The target was a VOC domain-containing protein from Chloroflexota: MVAPAVENRPMTEEADHLKINSIDHLHLWVGNAKQAMYWWWKGFGFKPVAYSGLETGNRRFASYVLESGKIRLVVSAAYKPTDEMSAHHMLHGDGVKVIALGVDDVEDAYKATTSRGAVSAWAPREEADEHGVLRTSAIRAYGETLHVFVDRSGYHGPFAPTYQPLNLPAESAGLKPRSITSSATSSLAR

The starting binder was a nanobody, numbered sequentially along its chain: QVQLVETGGGLVQAGGSLRLSCVASGGIDDIYAMGWFRQAPGKERDFVAGIRFGNDKTYYQDSVKGRFTISRDNAKNTVYLQMNSLKPEDTAVYYCKAQFFTFEASDDDPGVWGRGTLVTVSS

A model of the two together, with the target as the first chain:
């Protein structure tokens, strides 16, 4: 009763049951989130669009979201040196911790990968706020990095719970007077 | 360290009301929000209602807006879910959740769940 001929078929996207719609974001764990944010903003032209930290109710880490075209970066640093994020940074330096992949269903992605031998990081879970529900699941990737599956179809906030919009001036030249504090930061262009 | 205990579940006729309570104890200072989720048999756990600490802003899934009200008593570290005009489709185990972390900062559980309380709405 064995049908081994089926086992010789190459895997197809439909047969894999895993559909990756996009790269949702890259999440970098860094030593100083604000410094990294300025580095990507002023050095590489990524625009800061959202922030999470003490002022937004996040007592664990400071975090900035930056965008350039379809690319979204998240840079984060824990407040306490005893935090897991700080320990990871001490060992590895600044680097990518998460490659997040947009999917239709985080449970399907999780089951598809773990049934084929991926090591679970976390089973499907939810975070919610006034903007809706963000669903994720995750597997361990190469080294200590993670692939996080993200379903943001039910979440309409700036990025994730506790993040608030961040509207920094785009340019100092021709700016209105109330943008002067952003002009002061442009002196760090060196 | 944080523990959540739900109470108030039970059997109720359609159109009736129940009030769920969730008492938080332990190291509660880092909680940024609390809320309720529910899980019907064979379904994923669905968000129901939440309250943001600090500004007490409340938010609801569309299917329960106008029928359910979340509130809290900061002095008692308790969050309530008043459920009115109950329908059979509201039958589920209701879970309280406290959220401490945002987004990807650890593979450890980013929050704490209660054990759940069963709500059964008979037709």

All structures here were modelled, and every effect on binding was judged from those predictions, not measured.

The first variant changed Y to K at position 32 in CDR1 and F to V at position 103 in CDR3, and it ranked lower than the start. Y32 had rested against the target's P161 and T162, while lysine kept only T162. F103 had lain against target L134, F159 and A160, whereas valine sat by W29, R60 and M85. Losing either aromatic ring could have cost hydrophobic contact.

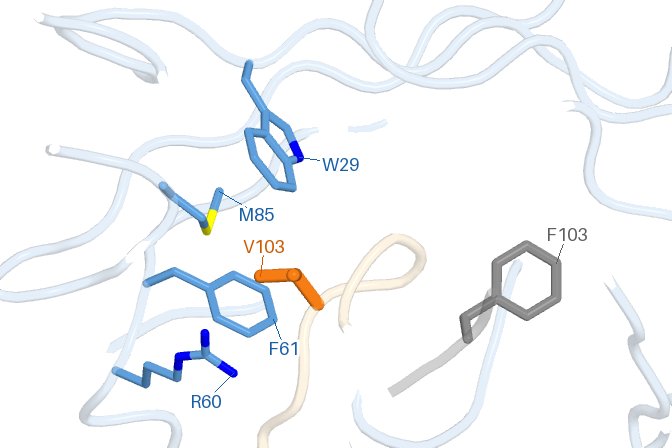
F to V at position 103 near target W29, R60, F61 and M85, with the old binder overlaid on the new pose, the old side chain gray, the new one orange and target residues blue. Only one of the repeated predictions is pictured each time, with dashes for its possible hydrogen bonds; a bond that most other predictions lack is treated as absent in the text.

Next came R to N at position 52 and F to W at position 53 in CDR2, with A to G at position 105 in CDR3. Predicted affinity rose, and this became the best design so far. Position 52 lost its salt bridge to target E130, and neither residue at 53 made lasting contact. A105 had touched target F61 and M85 and hydrogen-bonded to R60 through its backbone; glycine only grazed residues such as W29 and W122. The binder repositioned, its Q99 gaining a hydrogen bond to target E127 and its F103 moving to W29. Glycine's flexibility may have allowed this, but no substitution was isolated.

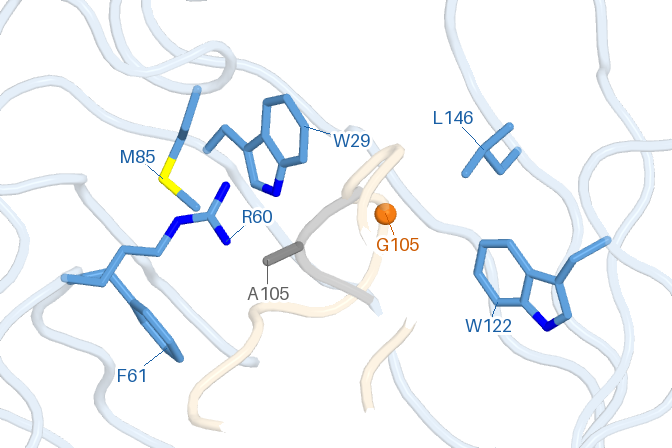
A to G at position 105, with target W29, R60, F61, M85, W122 and L146.

Changing Y to Q at position 59 in CDR2 and P to D at position 110 in CDR3 was predicted to be very harmful, and the binder could not be placed reliably. Y59 had lain along target D129 and E130, and P110 against R125 and E127. The variant gave up both a broad ring and a rigid proline, and may have brought a negative charge too near E127.

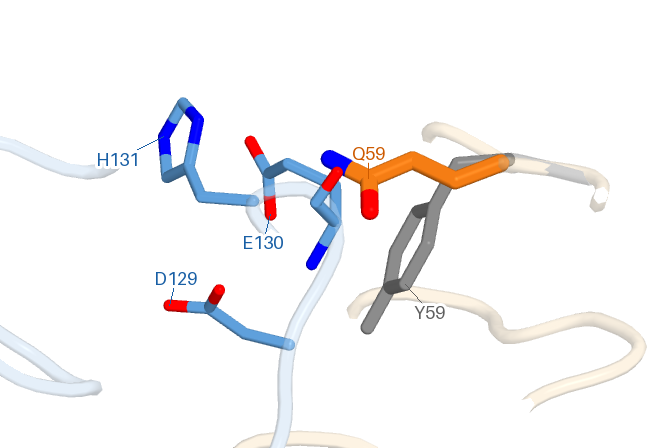
Y to Q at position 59, overlaid on the earlier pose, with target D129, E130 and H131.

A variant with F to M at position 101 and G to F at position 105, both in CDR3, was expected to be a much weaker binder. Methionine kept the contacts with target N58 and T162, exchanging G57 for R60 and F61. F105 reached target W29, F61 and M85, but the binder moved, and its Q99 lost the bond to E127. Bulk at 105 may have displaced the loop, at a cost the new contacts did not repay.

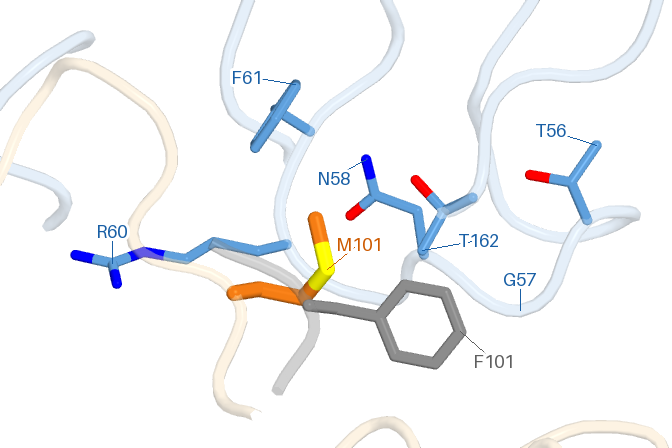
F to M at position 101, with target G57, N58, R60, F61 and T162.

Combining W to F at position 53, G to A at position 105 and G to D at position 111 in CDR3 lowered predicted affinity. Positions 53 and 111 made no lasting contact before or after. Alanine recovered its original contacts with target R60, F61 and M85, while the binder's F103 returned to F159 and A160 and its Q99 let go of E127. This partial return to the starting arrangement suggested that even a methyl group at 105 mattered.

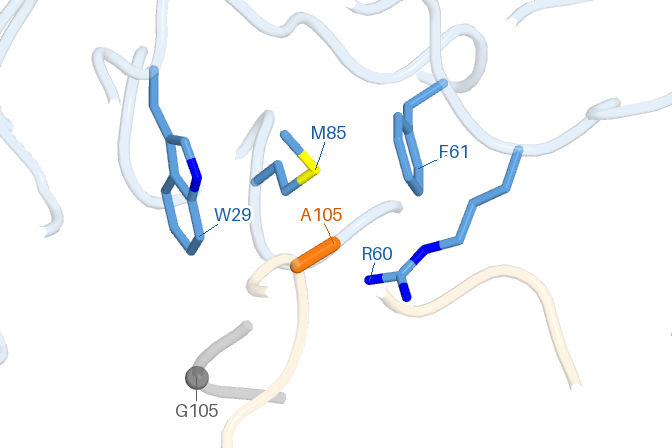
G to A at position 105, with the old binder overlaid on the new pose, near target W29, R60, F61 and M85.

The variant with E to D at position 104 and D to G at position 108, both in CDR3, ranked lower. E104 had hydrogen-bonded to the target's H25 and H27. Aspartate, one carbon shorter, paired with R60 instead as the binder shifted. Glycine at 108 gave up that position's own salt bridge to R60 and made a backbone hydrogen bond to target R125. The new bonds apparently did not make up for the old.

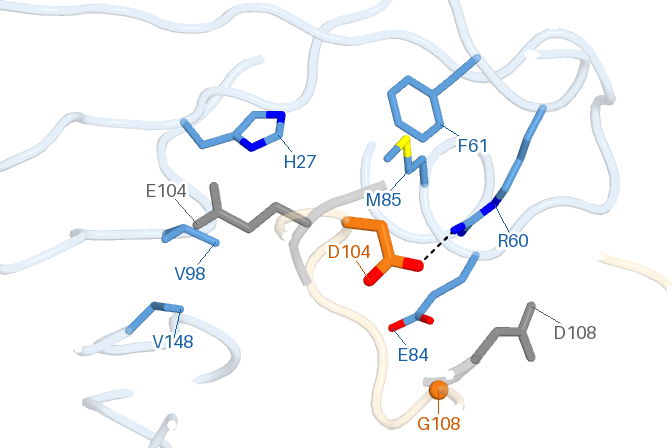
E to D at position 104 and D to G at position 108, with target H27, R60, F61, E84 and V98.

Substituting Y to T at position 32 and D to G at position 107 in CDR3 was expected to reduce affinity sharply, and gave no dependable model of the complex. Y32 had touched target D129, P161 and T162, a span probably too wide for threonine. D107 had made a backbone hydrogen bond to target E84 despite their like charges. Glycine removed that repulsion but may have loosened the loop.

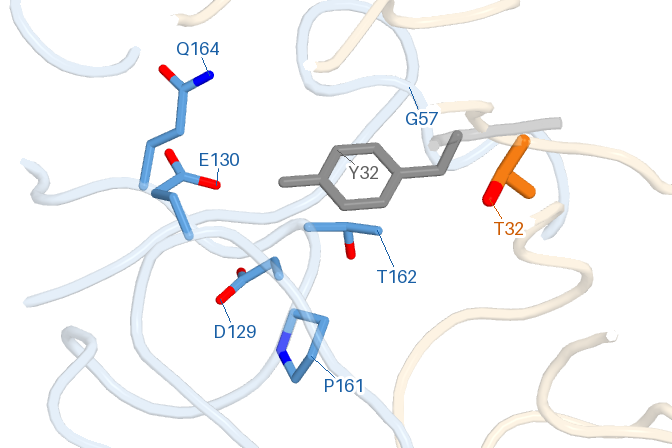
Y to T at position 32, with target D129, E130, P161 and T162.

A single substitution in CDR3, S to I at position 106, made predicted affinity fall steeply. The serine hydroxyl had hydrogen-bonded to target E84, which isoleucine cannot do. Isoleucine leaned on target L146 instead, and the binder shifted, its K97 and Q99 losing hydrogen bonds to target E126 and E127. The site appeared to need a small hydrogen-bond donor.

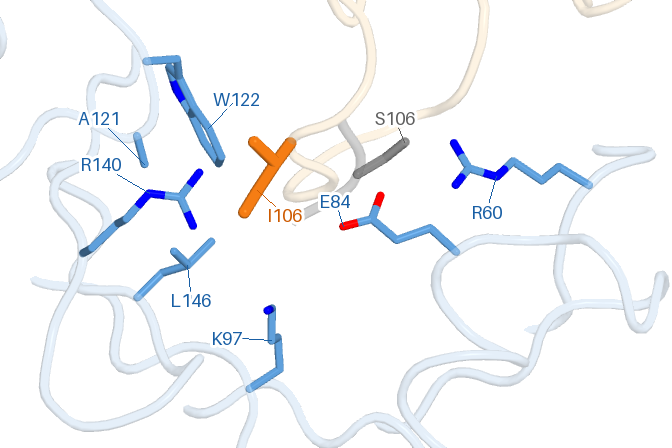
S to I at position 106, with target R60, E84, W122, R140 and L146.

G to L at position 105, also made alone, ranked far lower and left the binding mode uncertain. Glycine had only brushed target W29, E84, K97, W122 and L146, but slight contact evidently did not mean spare room. As with alanine and phenylalanine, a side chain here may have obstructed the loop's preferred shape.

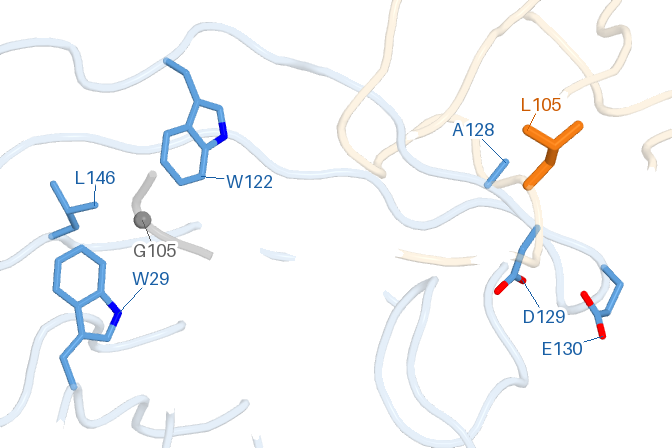
G to L at position 105, overlaid on the earlier pose, with target W29, W122 and L146.

Together, Y to K at position 32, S to P at position 106 and D to S at position 108 were predicted to be very harmful, with no trustworthy placement of the binder. They removed the tyrosine ring from target P161 and T162, the hydroxyl that bonded to E84, and the charge that paired with R60. Proline also restricts the backbone, so several causes were plausible.

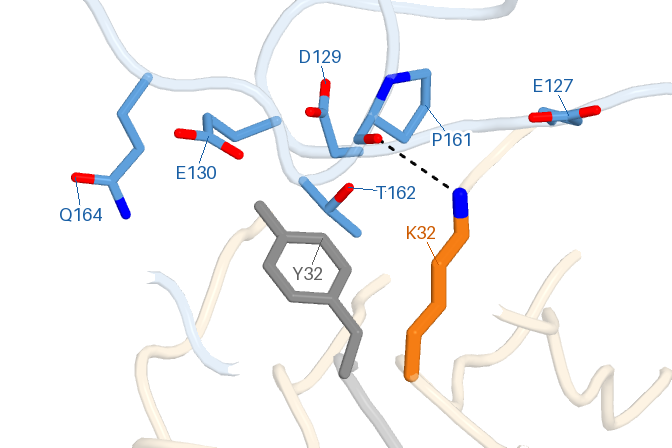
Y to K at position 32, with target E127, D129, P161 and T162.

With Y to D at position 32 and E to L at position 104, the design was expected to bind far more weakly. Aspartate only skimmed target G57 and T162, and put a negative charge where tyrosine had touched the acidic D129. Leucine found hydrophobic partners in target L134 and F159, but lost the hydrogen bonds to H25, H27 and W29. Either substitution could have been responsible.

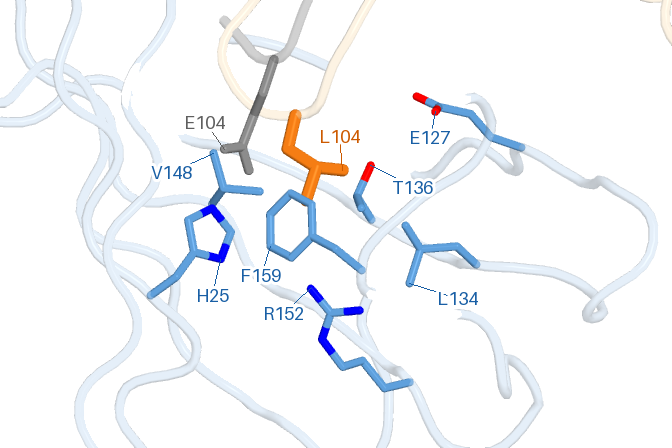
E to L at position 104, with target H25, L134, V148 and F159.

On its own, G to D at position 111 was expected to enhance affinity, and it was kept in the best design so far. Neither residue held a steady contact with the target, so the effect was probably indirect. The binder's D107 gained a salt bridge to target R140 and its E104 reached V148, while Q99 lost its bond to E127, showing that this bond was dispensable. The earlier loss in a variant containing D111 therefore more likely came from the accompanying F53 or A105.

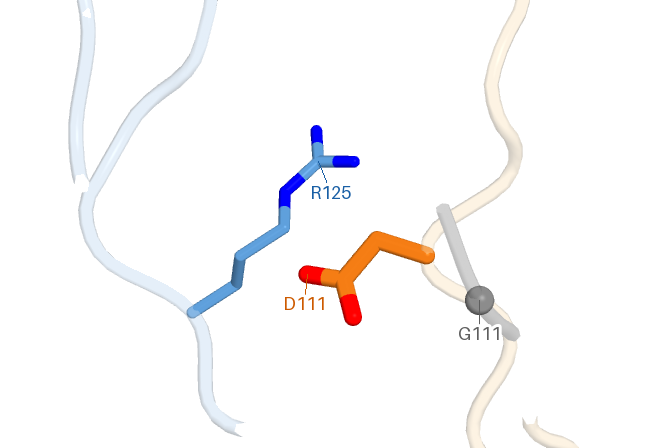
G to D at position 111, with the old binder overlaid on the new pose, near target R125.

The next variant carried D to E at position 29 in CDR1, F to W at position 103 and S to A at position 106, and it ranked much lower. E29 gained a backbone hydrogen bond to target R59, which D29 had hardly reached. Tryptophan kept the contacts with target W29, R60, F61 and M85 but lost D83 and E84. Alanine could not hydrogen-bond to E84, a plausible cause given the isoleucine result, though not isolated here.

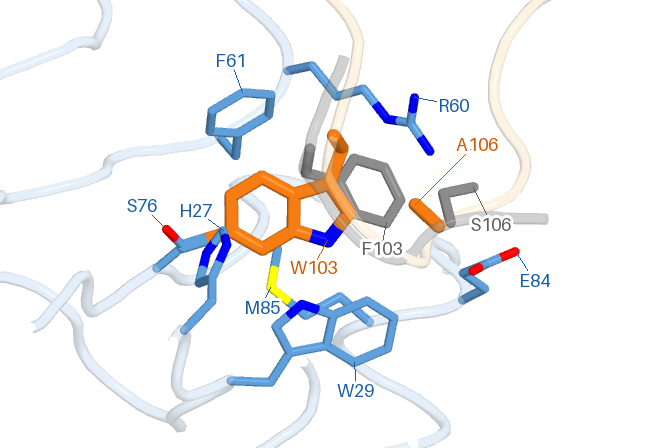
F to W at position 103 and S to A at position 106, with target W29, R60, F61, E84 and M85.

T to G at position 102 in CDR3 with E to S at position 104 was predicted to be harmless but brought no gain, and was not kept. Position 102 touched the target only lightly in either form. Serine lost the bonds to target H25 and H27, but retained the backbone bond to W29 and met F61 as the binder resettled. The histidine bonds thus appeared replaceable.

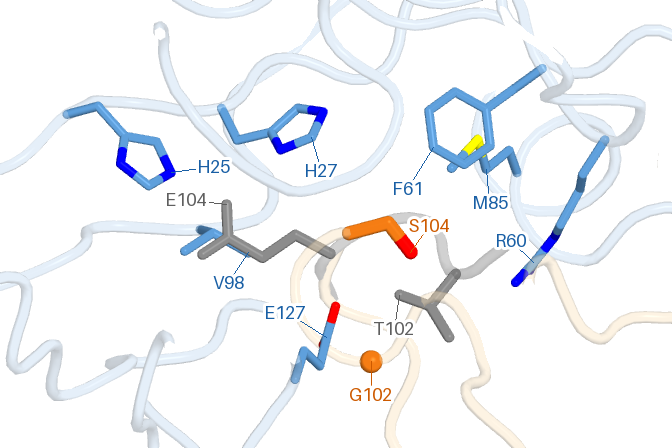
E to S at position 104 and T to G at position 102, with target H25, H27, R60, F61 and E127.

Pairing Y to R at position 32 with E to S at position 104 raised predicted affinity, and both were carried forward. Arginine kept tyrosine's contacts with target P161 and T162, and added a salt bridge to E127 and a hydrogen bond to the backbone of A128. Its long reach and guanidinium group may explain why it suited this acidic stretch when the lysine variants had ranked lower. Serine again left the histidines and kept the bond to target W29, now also bonding to R60 in a shifted arrangement. Arginine was the likelier source of the gain, although the previous serine variant also differed at 102.

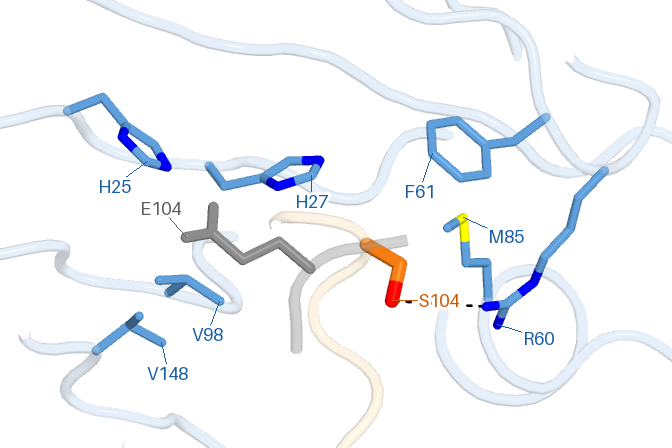
E to S at position 104, with target H25, H27, R60, F61 and V98.

This last variant was the best overall. It carried R32, N52, W53, S104, G105 and D111, had a confidently modelled interface, and was expected to be a much stronger binder than the start.

Its sequence was: QVQLVETGGGLVQAGGSLRLSCVASGGIDDIRAMGWFRQAPGKERDFVAGINWGNDKTYYQDSVKGRFTISRDNAKNTVYLQMNSLKPEDTAVYYCKAQFFTFSGSDDDPDVWGRGTLVTVSS

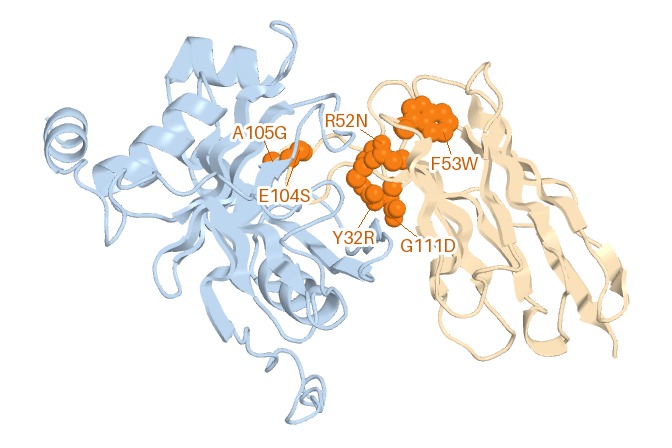
The whole final complex, with the target pale blue, the binder pale orange and side chains that differ from the start as orange spheres.

For this target, the predictions favored a CDR3 with aromatic residues followed by a small, flexible, polar stretch. In the final model, the binder's F101 lay against target N58, R60, F61 and T162, and its F103 against a largely hydrophobic patch including L134, V150 and F159. Position 104 did best with a residue that kept the backbone bond to target W29, either glutamate or, alongside R32, serine. Position 105 favored glycine, and 106 a serine able to bond to target E84. Aspartate at 107 paired with target R140, and aspartate at 111 ended up beside R125.

The target's acidic stretch from E126 to E130 was met by positive side chains at binder positions 32, 57 and 97, and by aromatic rings at 37, 47, 59 and 113. The predictions argued most clearly against bulky hydrophobic residues at 105 or 106. With less certainty, since these substitutions came in combinations, they also disfavored short or acidic residues at 32, aspartate or leucine at 104, and replacing Y59, F101, F103, D107, D108 or P110.